The target is an HTH luxR-type domain-containing protein from Amycolatopsis.

Target sequence: MIRLVLAGSFTVDAADLKKLLSVAPDIETVEVVGSVDHLCLLAKAGRPMTTLLYAELSEPDIAAAARALAGLDERNTLIVVVESATVAKVRSVLQAGARGIVLPDSPVEELLTAVRAVAAGHPFVPAPFLTSLGERLFTVTAQAGRRRGGHRLTPRELEVLRVMAVGLPNSEIAKKLFISEATARSHVLSILRKLRARNRTEAVANAYRDGLLATEYLLPTATE

Starting binder sequence: SPKKIIKELEEAYKKSPEAFKNAVLNLFKYYQNGGEEEREKQLKVFVKYMSKHPELIKVLLELL

This is the structural model for those sequences.
């Protein structure tokens, strides 16, 4: 059973939000407080609580609230409402000690998901942040690939390498990529030279070791 | 396939947080030179998986 607290300066109807959140059978109580001082008084009353904080606090003020709650009981948790879920903002808020982040327009079902995750000891971040995180991972890995060896292989050679890693002969590579067999052979030879491999098997092994290929289990398979 | 991707991420997580981070990085490296359709497919699988596994968010933030 979850003890939930809604804290902060509410310009929206906190009573409506309390009513909507109280419908969930795993939420024992929903209390509304107007200040961090009142929040700490509730935390001293005993049982661990999860707090949704509706206030634009600076990073130091978030840290102070998180430390005050954790100092009373390590199971006290803080979810902060932020205007935007950029990577920088999410990192700073979680580094300050919040365990969860939601947006001002998060639907009630997402708020309940956040509360349940945080009460179970896991962080929570909104779906738009996960999209932004994934796009940043593409950028980070693109930069690393250019520095290590992706810059050395052309985009066409990377396509050939992926098909070569399946084990297909040059004739089938040519067929799949709509090129001549002579062109496929030329690409294969260039790949061998660039990966410093004596044969195709070694080239594929070197490519896996160097991060140019991912394991089969990490790929959407063409056969599925 | 989505099932195989999820299984690989789960197996890496069971080994260690470092194995999981490497599995995620390798997944994104492989799709670097894919077309826009492959990137969008990969991103959808990633978001769907992470939405179901909030316990892994802390591990992924260490990649940044």
């Amino acid at each position: 059973m979850i003890r939930l607290v809604l804290a902060g300066s509410f310009t929206v109807d906190a009573a409506d939000l309390k009513k909507l959140l109280s419908v969930a059978p795993d939420i024992e109580t929903v209390e509304v407080v107007g200040s961090v001082d009142h929040l700490c008084l509730l935390a001293k009353a005993g049982r661990p609580m999860t707090t949704l904080l509706y206030a634009e606090l600076s990073e130091p003020d978030i840290a102070a609230a998180a430390r005050a709650l954790a100092g009373l009981d390590e199971r006290n948790t803080l979810i902060v409402v932020v205007e935007s879920a950029t990577v920088a903002k999410v990192r700073s808020v979680l580094q300050a000690g919040a365990r969860g982040i939601v947006l001002p327009d998060s639907p009630v079902e997402e708020l309940l998901t956040a509360v349940r995750a945080v009460a179970a000891g896991h962080p929570f971040v909104p779906a738009p942040f996960l999209t932004s995180l994934g796009e940043r991972l593409f950028t980070v890995t693109a930069q690393a690939g250019r520095r290590r060896g992706g810059h050395r292989l052309t985009p066409r050679e990377l396509e050939v390498l992926r098909v070569m890693a399946v084990g297909l002969p040059n004739s089938e590579i040519a067929k799949k990529l709509f090129i001549s067999e002579a062109t496929a052979r030329s690409h294969v030879l260039s790949i061998l030279r660039k990966l410093r491999a004596r044969n195709r098997t070694e080239a594929v092994a070197n490519a896996y070791r160097d991060g140019l290929l991912a394991t089969e289990y990490l790929l959407p398979t063409a056969t599925e | 396939s989505p099932k195989k991707i999820i299984k690989e991420l789960e197996e890496a997580y069971k080994k260690s947080p470092e194995a999981f981070k490497n599995a995620v990085l390798n997944l994104f490296k492989y799709y670097q030179n894919g077309g826009e359709e492959e990137r969008e497919k990969q991103l959808k699988v990633f978001v769907k998986y992470m939405s179901k596994h909030p316990e892994l968010i802390k591990v992924l933030l260490e990649l940044l």

All structures and effects on binding described here are computed, and none has been tested by experiment.

The first design makes S1Y/K29H/F46I in the starting binder, which serves as the parent. S1 grazes target P220, K29 rests on target T141 and G211 near the like charge of R148, and F46 lies against target L133, G134 and L137. The design is expected to be a weaker binder and is set aside. It has no reliably modeled pose, so neither its contacts nor the responsible mutation can be identified.

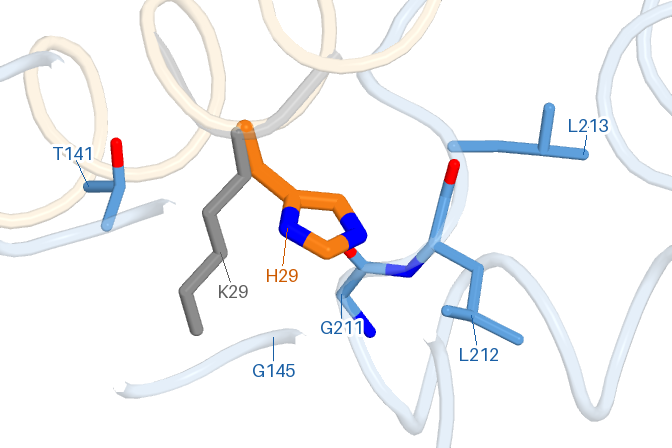
K29H is overlaid on the parent's pose near target T141, G211 and L212, with the old side chain gray, the new one orange and target residues blue. The close-ups each come from a single predicted structure, whose polar contacts are dashed; only those that persist from model to model count as bonds in the text.

L63S changes a leucine in the binder's fourth helix that touches target L137. The mutation is predicted to be harmless, though without benefit, and the parent stands. The small, polar serine makes no lasting contact, while binder Y30 gains a backbone hydrogen bond to target G211. The leucine's contact appears dispensable.

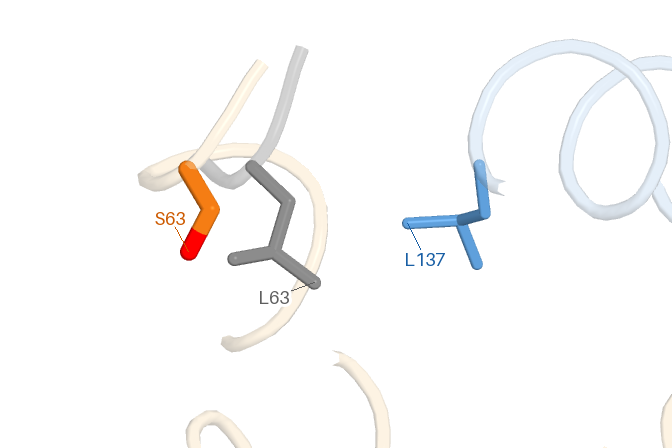
L63S is shown beside target L137.

Q32F/R39Q alters two polar residues. Binder Q32 packs against target T141 and A142 and hydrogen-bonds to T141 and the backbone of F138 and A142; binder R39 leans on F138. Predicted affinity is about the same, and neither mutation is kept. Both new side chains meet F138, but the pose shifts and binder K29, F46 and L63 lose contacts. Aromatic packing may compensate for the missing hydrogen bonds.

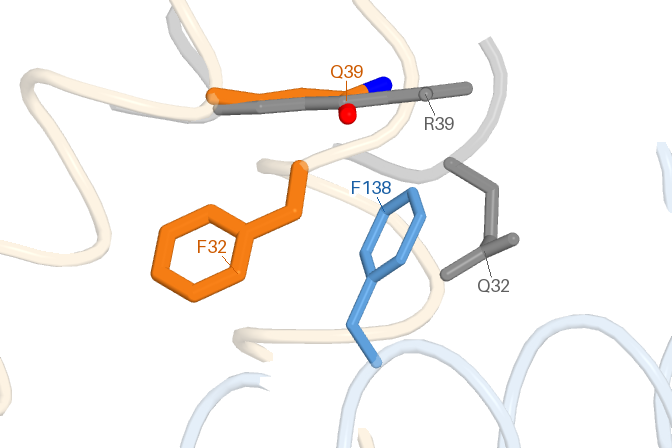
Q32F/R39Q is shown at target F138, with the parent overlaid on the new pose.

In L43K/F46V/E55D, the outgoing L43 touches target G134, F46 covers target L133, G134 and L137, and E55 touches target H122. The combination is predicted to diminish binding and is dropped. No dependable pose emerges. As in the first design, F46 gives way to a smaller, β-branched residue, which makes it a suspect, although the other mutations could contribute.

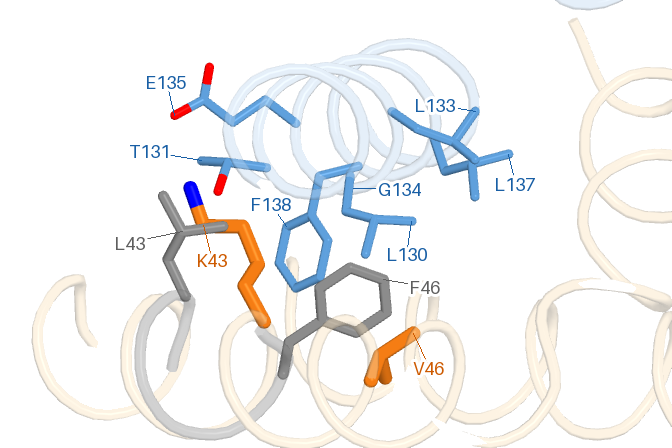
L43K/F46V is shown near target L130, L133, G134, L137 and F138.

V47P replaces a valine in the third helix that sits on target L130. It is expected neither to help nor to hurt, so the parent stays. Proline preserves the contact, and elsewhere binder Y30 bonds to the backbone of target G211 and binder Q32 reaches target F138. A compact nonpolar side chain seems sufficient here, although proline generally strains a helix.

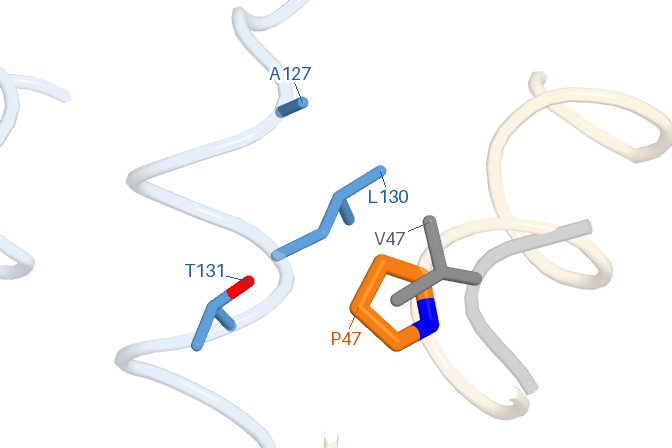
V47P is shown with target A127, L130 and T131.

R39K exchanges the arginine lying against target F138 for another basic residue. Predicted affinity is essentially unchanged, and the arginine stays. Lysine touches the same ring, as glutamine did, suggesting that the contact needs only the aliphatic stem these side chains share.

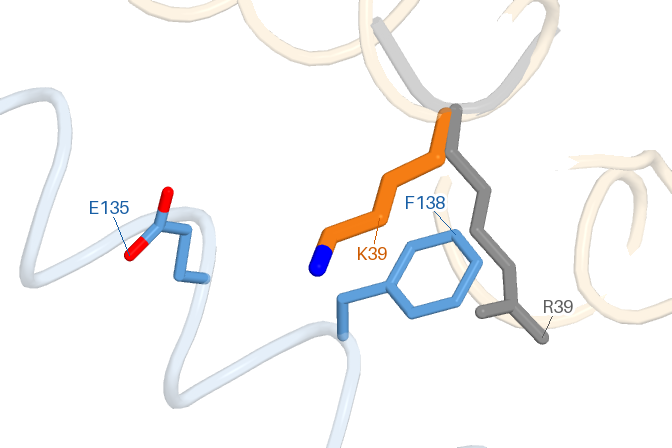
R39K is shown near target E135 and F138, with the parent overlaid on the new pose.

P54S/L64V changes a loop proline that brushes target P123 and the binder's last residue, which packs against target V87, L133 and R136 and hydrogen-bonds through its backbone to R91. This design is expected to be a stronger binder and becomes the parent. S54 forms a hydrogen bond to the backbone of P123, which proline, lacking a donor, cannot do. V64 retains the leucine's contacts and adds target L137. Either change could account for the gain.

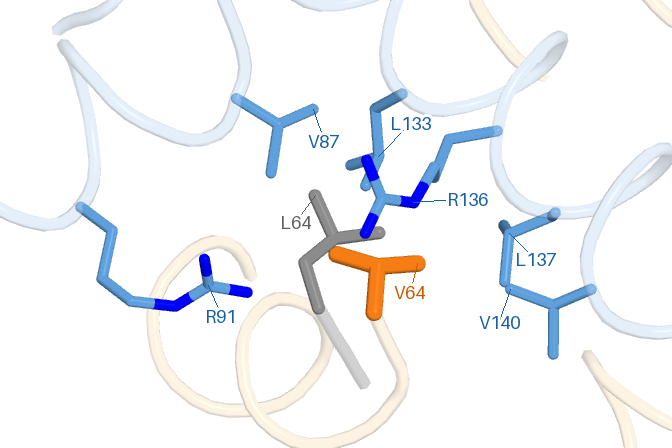
L64V is shown among target V87, R91, L133, R136, L137 and V140.

L43K now appears alone, at a leucine that touches target G134 and E135 in this parent. It is predicted to be neutral and is not retained. The lysine forms a salt bridge with E135 and packs against target F138, which binder Y31 also reaches. Exposed ion pairs often do little more than repay their desolvation cost. The tolerance of lysine suggests that it was not the main problem in L43K/F46V/E55D.

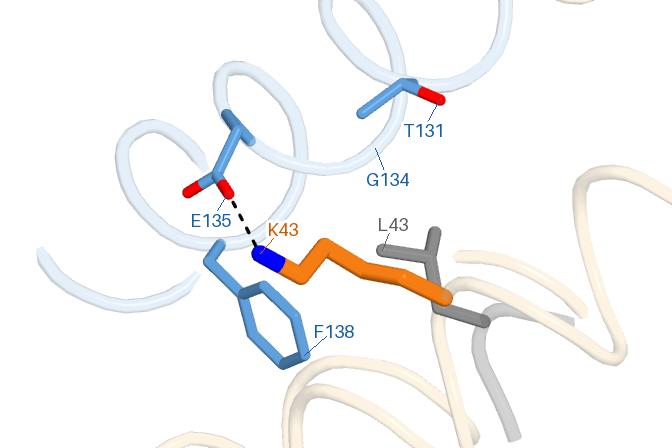
L43K is shown with target T131, G134, E135 and F138.

Y30V removes a second-helix aromatic ring that rests on target A214 and P220. Predicted binding hardly moves, and the parent is unchanged. Valine has no persistent partner, so the tyrosine's packing near the target's C terminus probably contributes little.

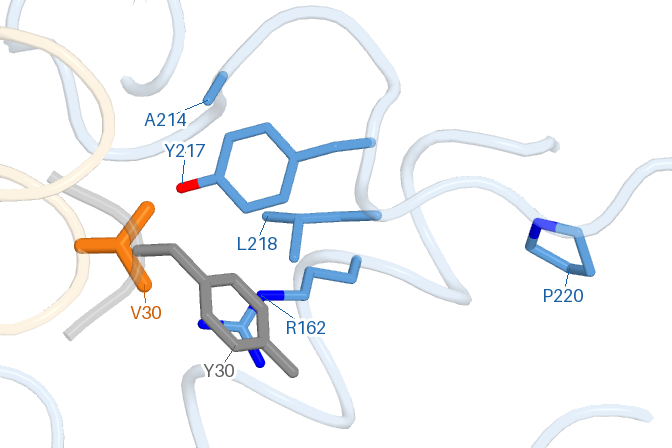
Y30V is shown near target R162, A214, Y217 and P220.

E8N alters a first-helix glutamate that only skims target Y217 and L218. The mutation is predicted to be harmless but no help, and is left behind. Asparagine makes no stable contact, consistent with a position outside the working interface.

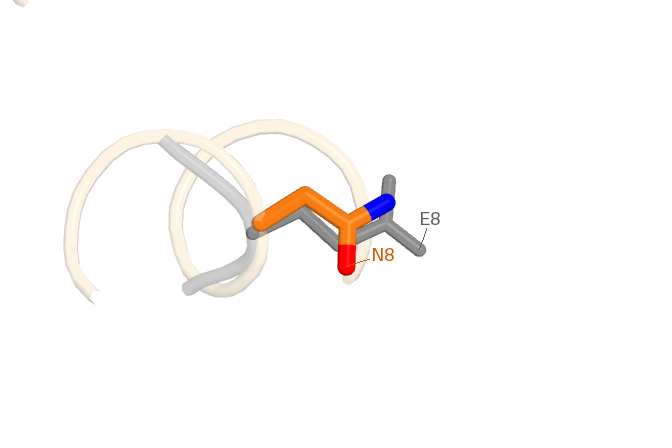
E8N is shown with the parent overlaid on the new pose and no target residue close enough to draw.

Q42L replaces a third-helix glutamine that just reaches target F138. It is predicted to boost binding and is carried forward. Leucine packs against the ring, and binder Y31 and L43 now do so too. A nonpolar, helix-favoring side chain in place of an amide probably completes a hydrophobic cluster that shields F138 from water.

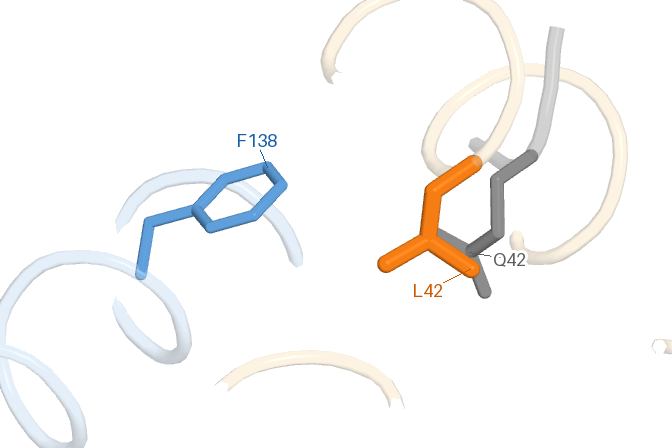
Q42L is shown beside target F138.

L61I changes a fourth-helix leucine loosely touching target V87, R91, L94 and F129. Predicted affinity is similar, and the leucine remains. Isoleucine packs against target V90, R91 and F129. Farther away, binder N26 and L27 gain contacts, and Y30 trades target A214 for a hydrogen bond to R162. The site seems to accept either isomer, and the added contacts bring no evident advantage.

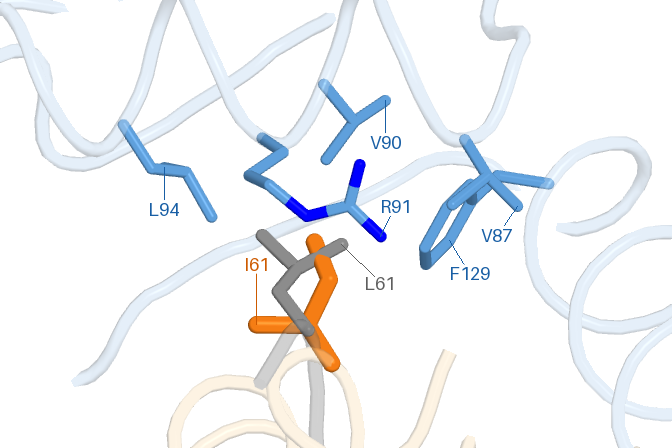
L61I is shown among target V87, V90, R91, L94 and F129.

F28L/F46I/E55S replaces both binder phenylalanines that lie over target G134 and L137, with F28 also touching F138 and F46 touching L133, along with a glutamate that grazes target P123. The design is expected to be a much weaker binder and is rejected. L28 meets target L137, F138 and T141 but leaves G134, I46 scarcely reaches L137, and S55 has no lasting partner. Binder Y30 and Y31 lose contacts, while M50, K52 and I57 gain some. Glycine leaves a shallow hollow on a helix, which broad rings probably cover better than branched side chains can, although no mutation is isolated here.

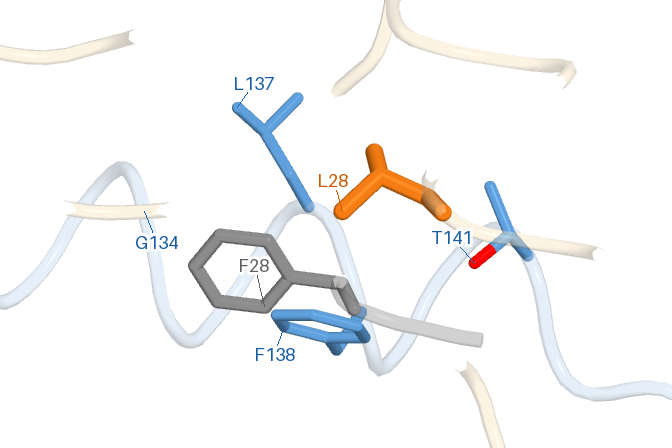
F28L is shown against target G134, L137, F138 and T141.

K4E/Y30E/E55D changes three outlying residues: K4 brushes target E216, Y30 rests on target A214, and E55 brushes target P123. Predicted affinity is higher, and this design becomes the parent. Neither E4 nor E30 holds a contact, and D55 still only grazes P123. The pose shifts, bringing binder V24 onto target L137 and taking binder K29 off target G211. These contacts do not clearly explain the gain. The presence of E55D in an improved design does, however, point further toward F46V as the liability in L43K/F46V/E55D.

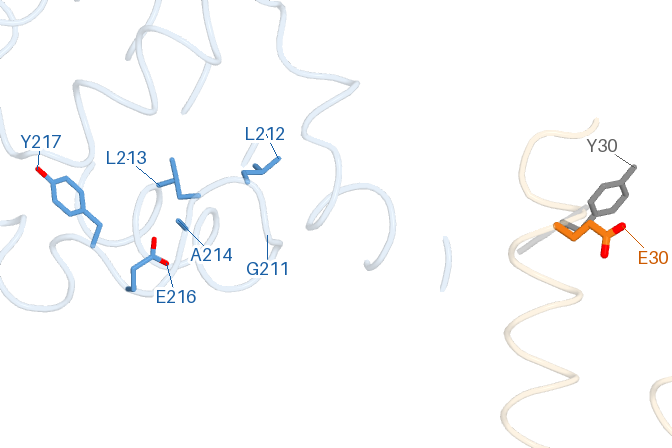
Y30E is shown near target G211, A214, E216 and Y217.

L43F/M50I changes a leucine on target G134 and F138 and a methionine on target L130. The pair is expected to hurt considerably and is discarded. F43 keeps the leucine's partners and adds target E135, but I50 hardly reaches L130. Binder F46 loses target G134 and binder V47 loses target T131, although L61 gains target R91. The bulky ring may displace its neighbors, the shorter isoleucine may leave a gap, or both may happen.

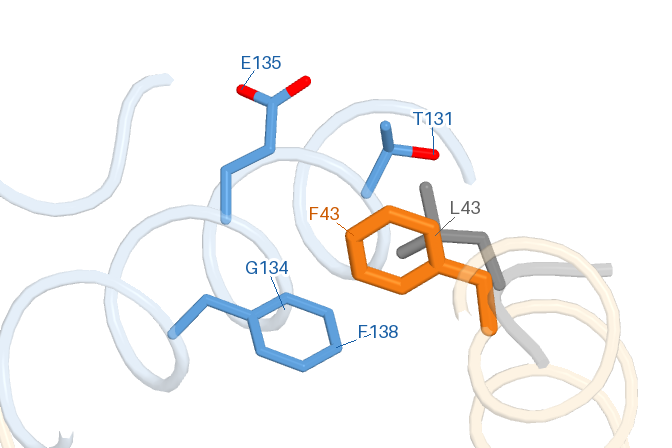
L43F is shown with target T131, G134, E135 and F138.

K7R changes a first-helix lysine with no regular partner on the target. It is predicted to make no real difference and is not adopted. Arginine likewise stays clear of the target and preserves the charge.

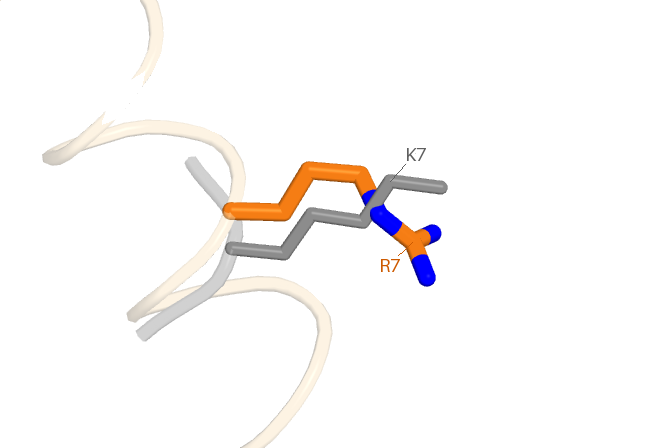
K7R is shown with no target residue close enough to draw.

K29A trims a second-helix lysine that lies against target T141. Predicted affinity holds level, so the parent is retained. Alanine touches target R146 and makes a backbone hydrogen bond to R196, while binder L25 and N26 meet target R146 and binder E8 meets target R152. These peripheral contacts may be too loose to matter, or may simply offset the one lost.

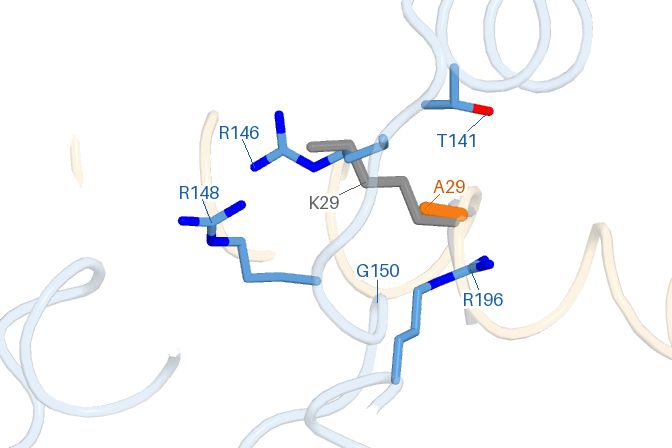
K29A is shown near target T141, R146, R148 and R196, with the parent overlaid on the new pose.

L56Y replaces a loop leucine that has no consistent contact with the target. The mutation is predicted to be helpful and is kept. Tyrosine also stays off the target, but binder D55 now hydrogen-bonds to target H122 and binder L61 packs against target R91, while binder V24 leaves target L137. The effect is presumably indirect, perhaps through the positioning of the loop and the following helix.

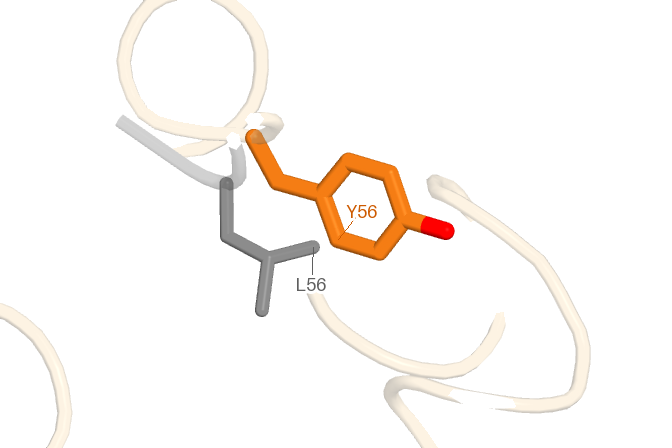
L56Y is shown with no target residue close enough to draw.

This last design is the best overall. It carries K4E/Y30E/Q42L/P54S/E55D/L56Y/L64V and is expected to be a far stronger binder than the starting sequence, with a confidently modeled interface.

Final binder sequence: SPKEIIKELEEAYKKSPEAFKNAVLNLFKEYQNGGEEEREKLLKVFVKYMSKHSDYIKVLLELV

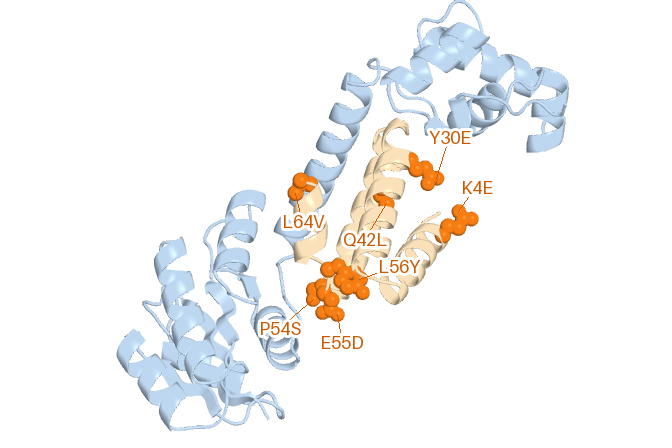
The final complex shows the target in pale blue, the binder in pale orange and the side chains that differ from the start as orange spheres.

The predictions favor a binder that covers the largely hydrophobic target helix running through L130, L133, G134, L137 and F138. Binder F28 and F46 lay aromatic rings over G134 and L137, M50 and a compact residue at 47 cover L130, and leucine at 42 closes against F138. In the fourth helix and at the terminus, aliphatic binder residues I57, L60, L61 and V64 extend the interface across target F129, L133 and R91. Short polar residues at binder 54 and 55 supply hydrogen bonds to target P123 and H122, with the neighboring Y56 apparently helping indirectly. Binder positions 7, 8, 29, 30, 32, 39 and 63 tolerate the substitutions tried, and contacts with the target's C-terminal region seem expendable.

The predictions argue against shrinking F46, since every design that does so is expected to bind more weakly, though each also carries other mutations. They likewise disfavor losing the ring at 28 along with it, and pairing a bulky residue at 43 with a shorter one at 50.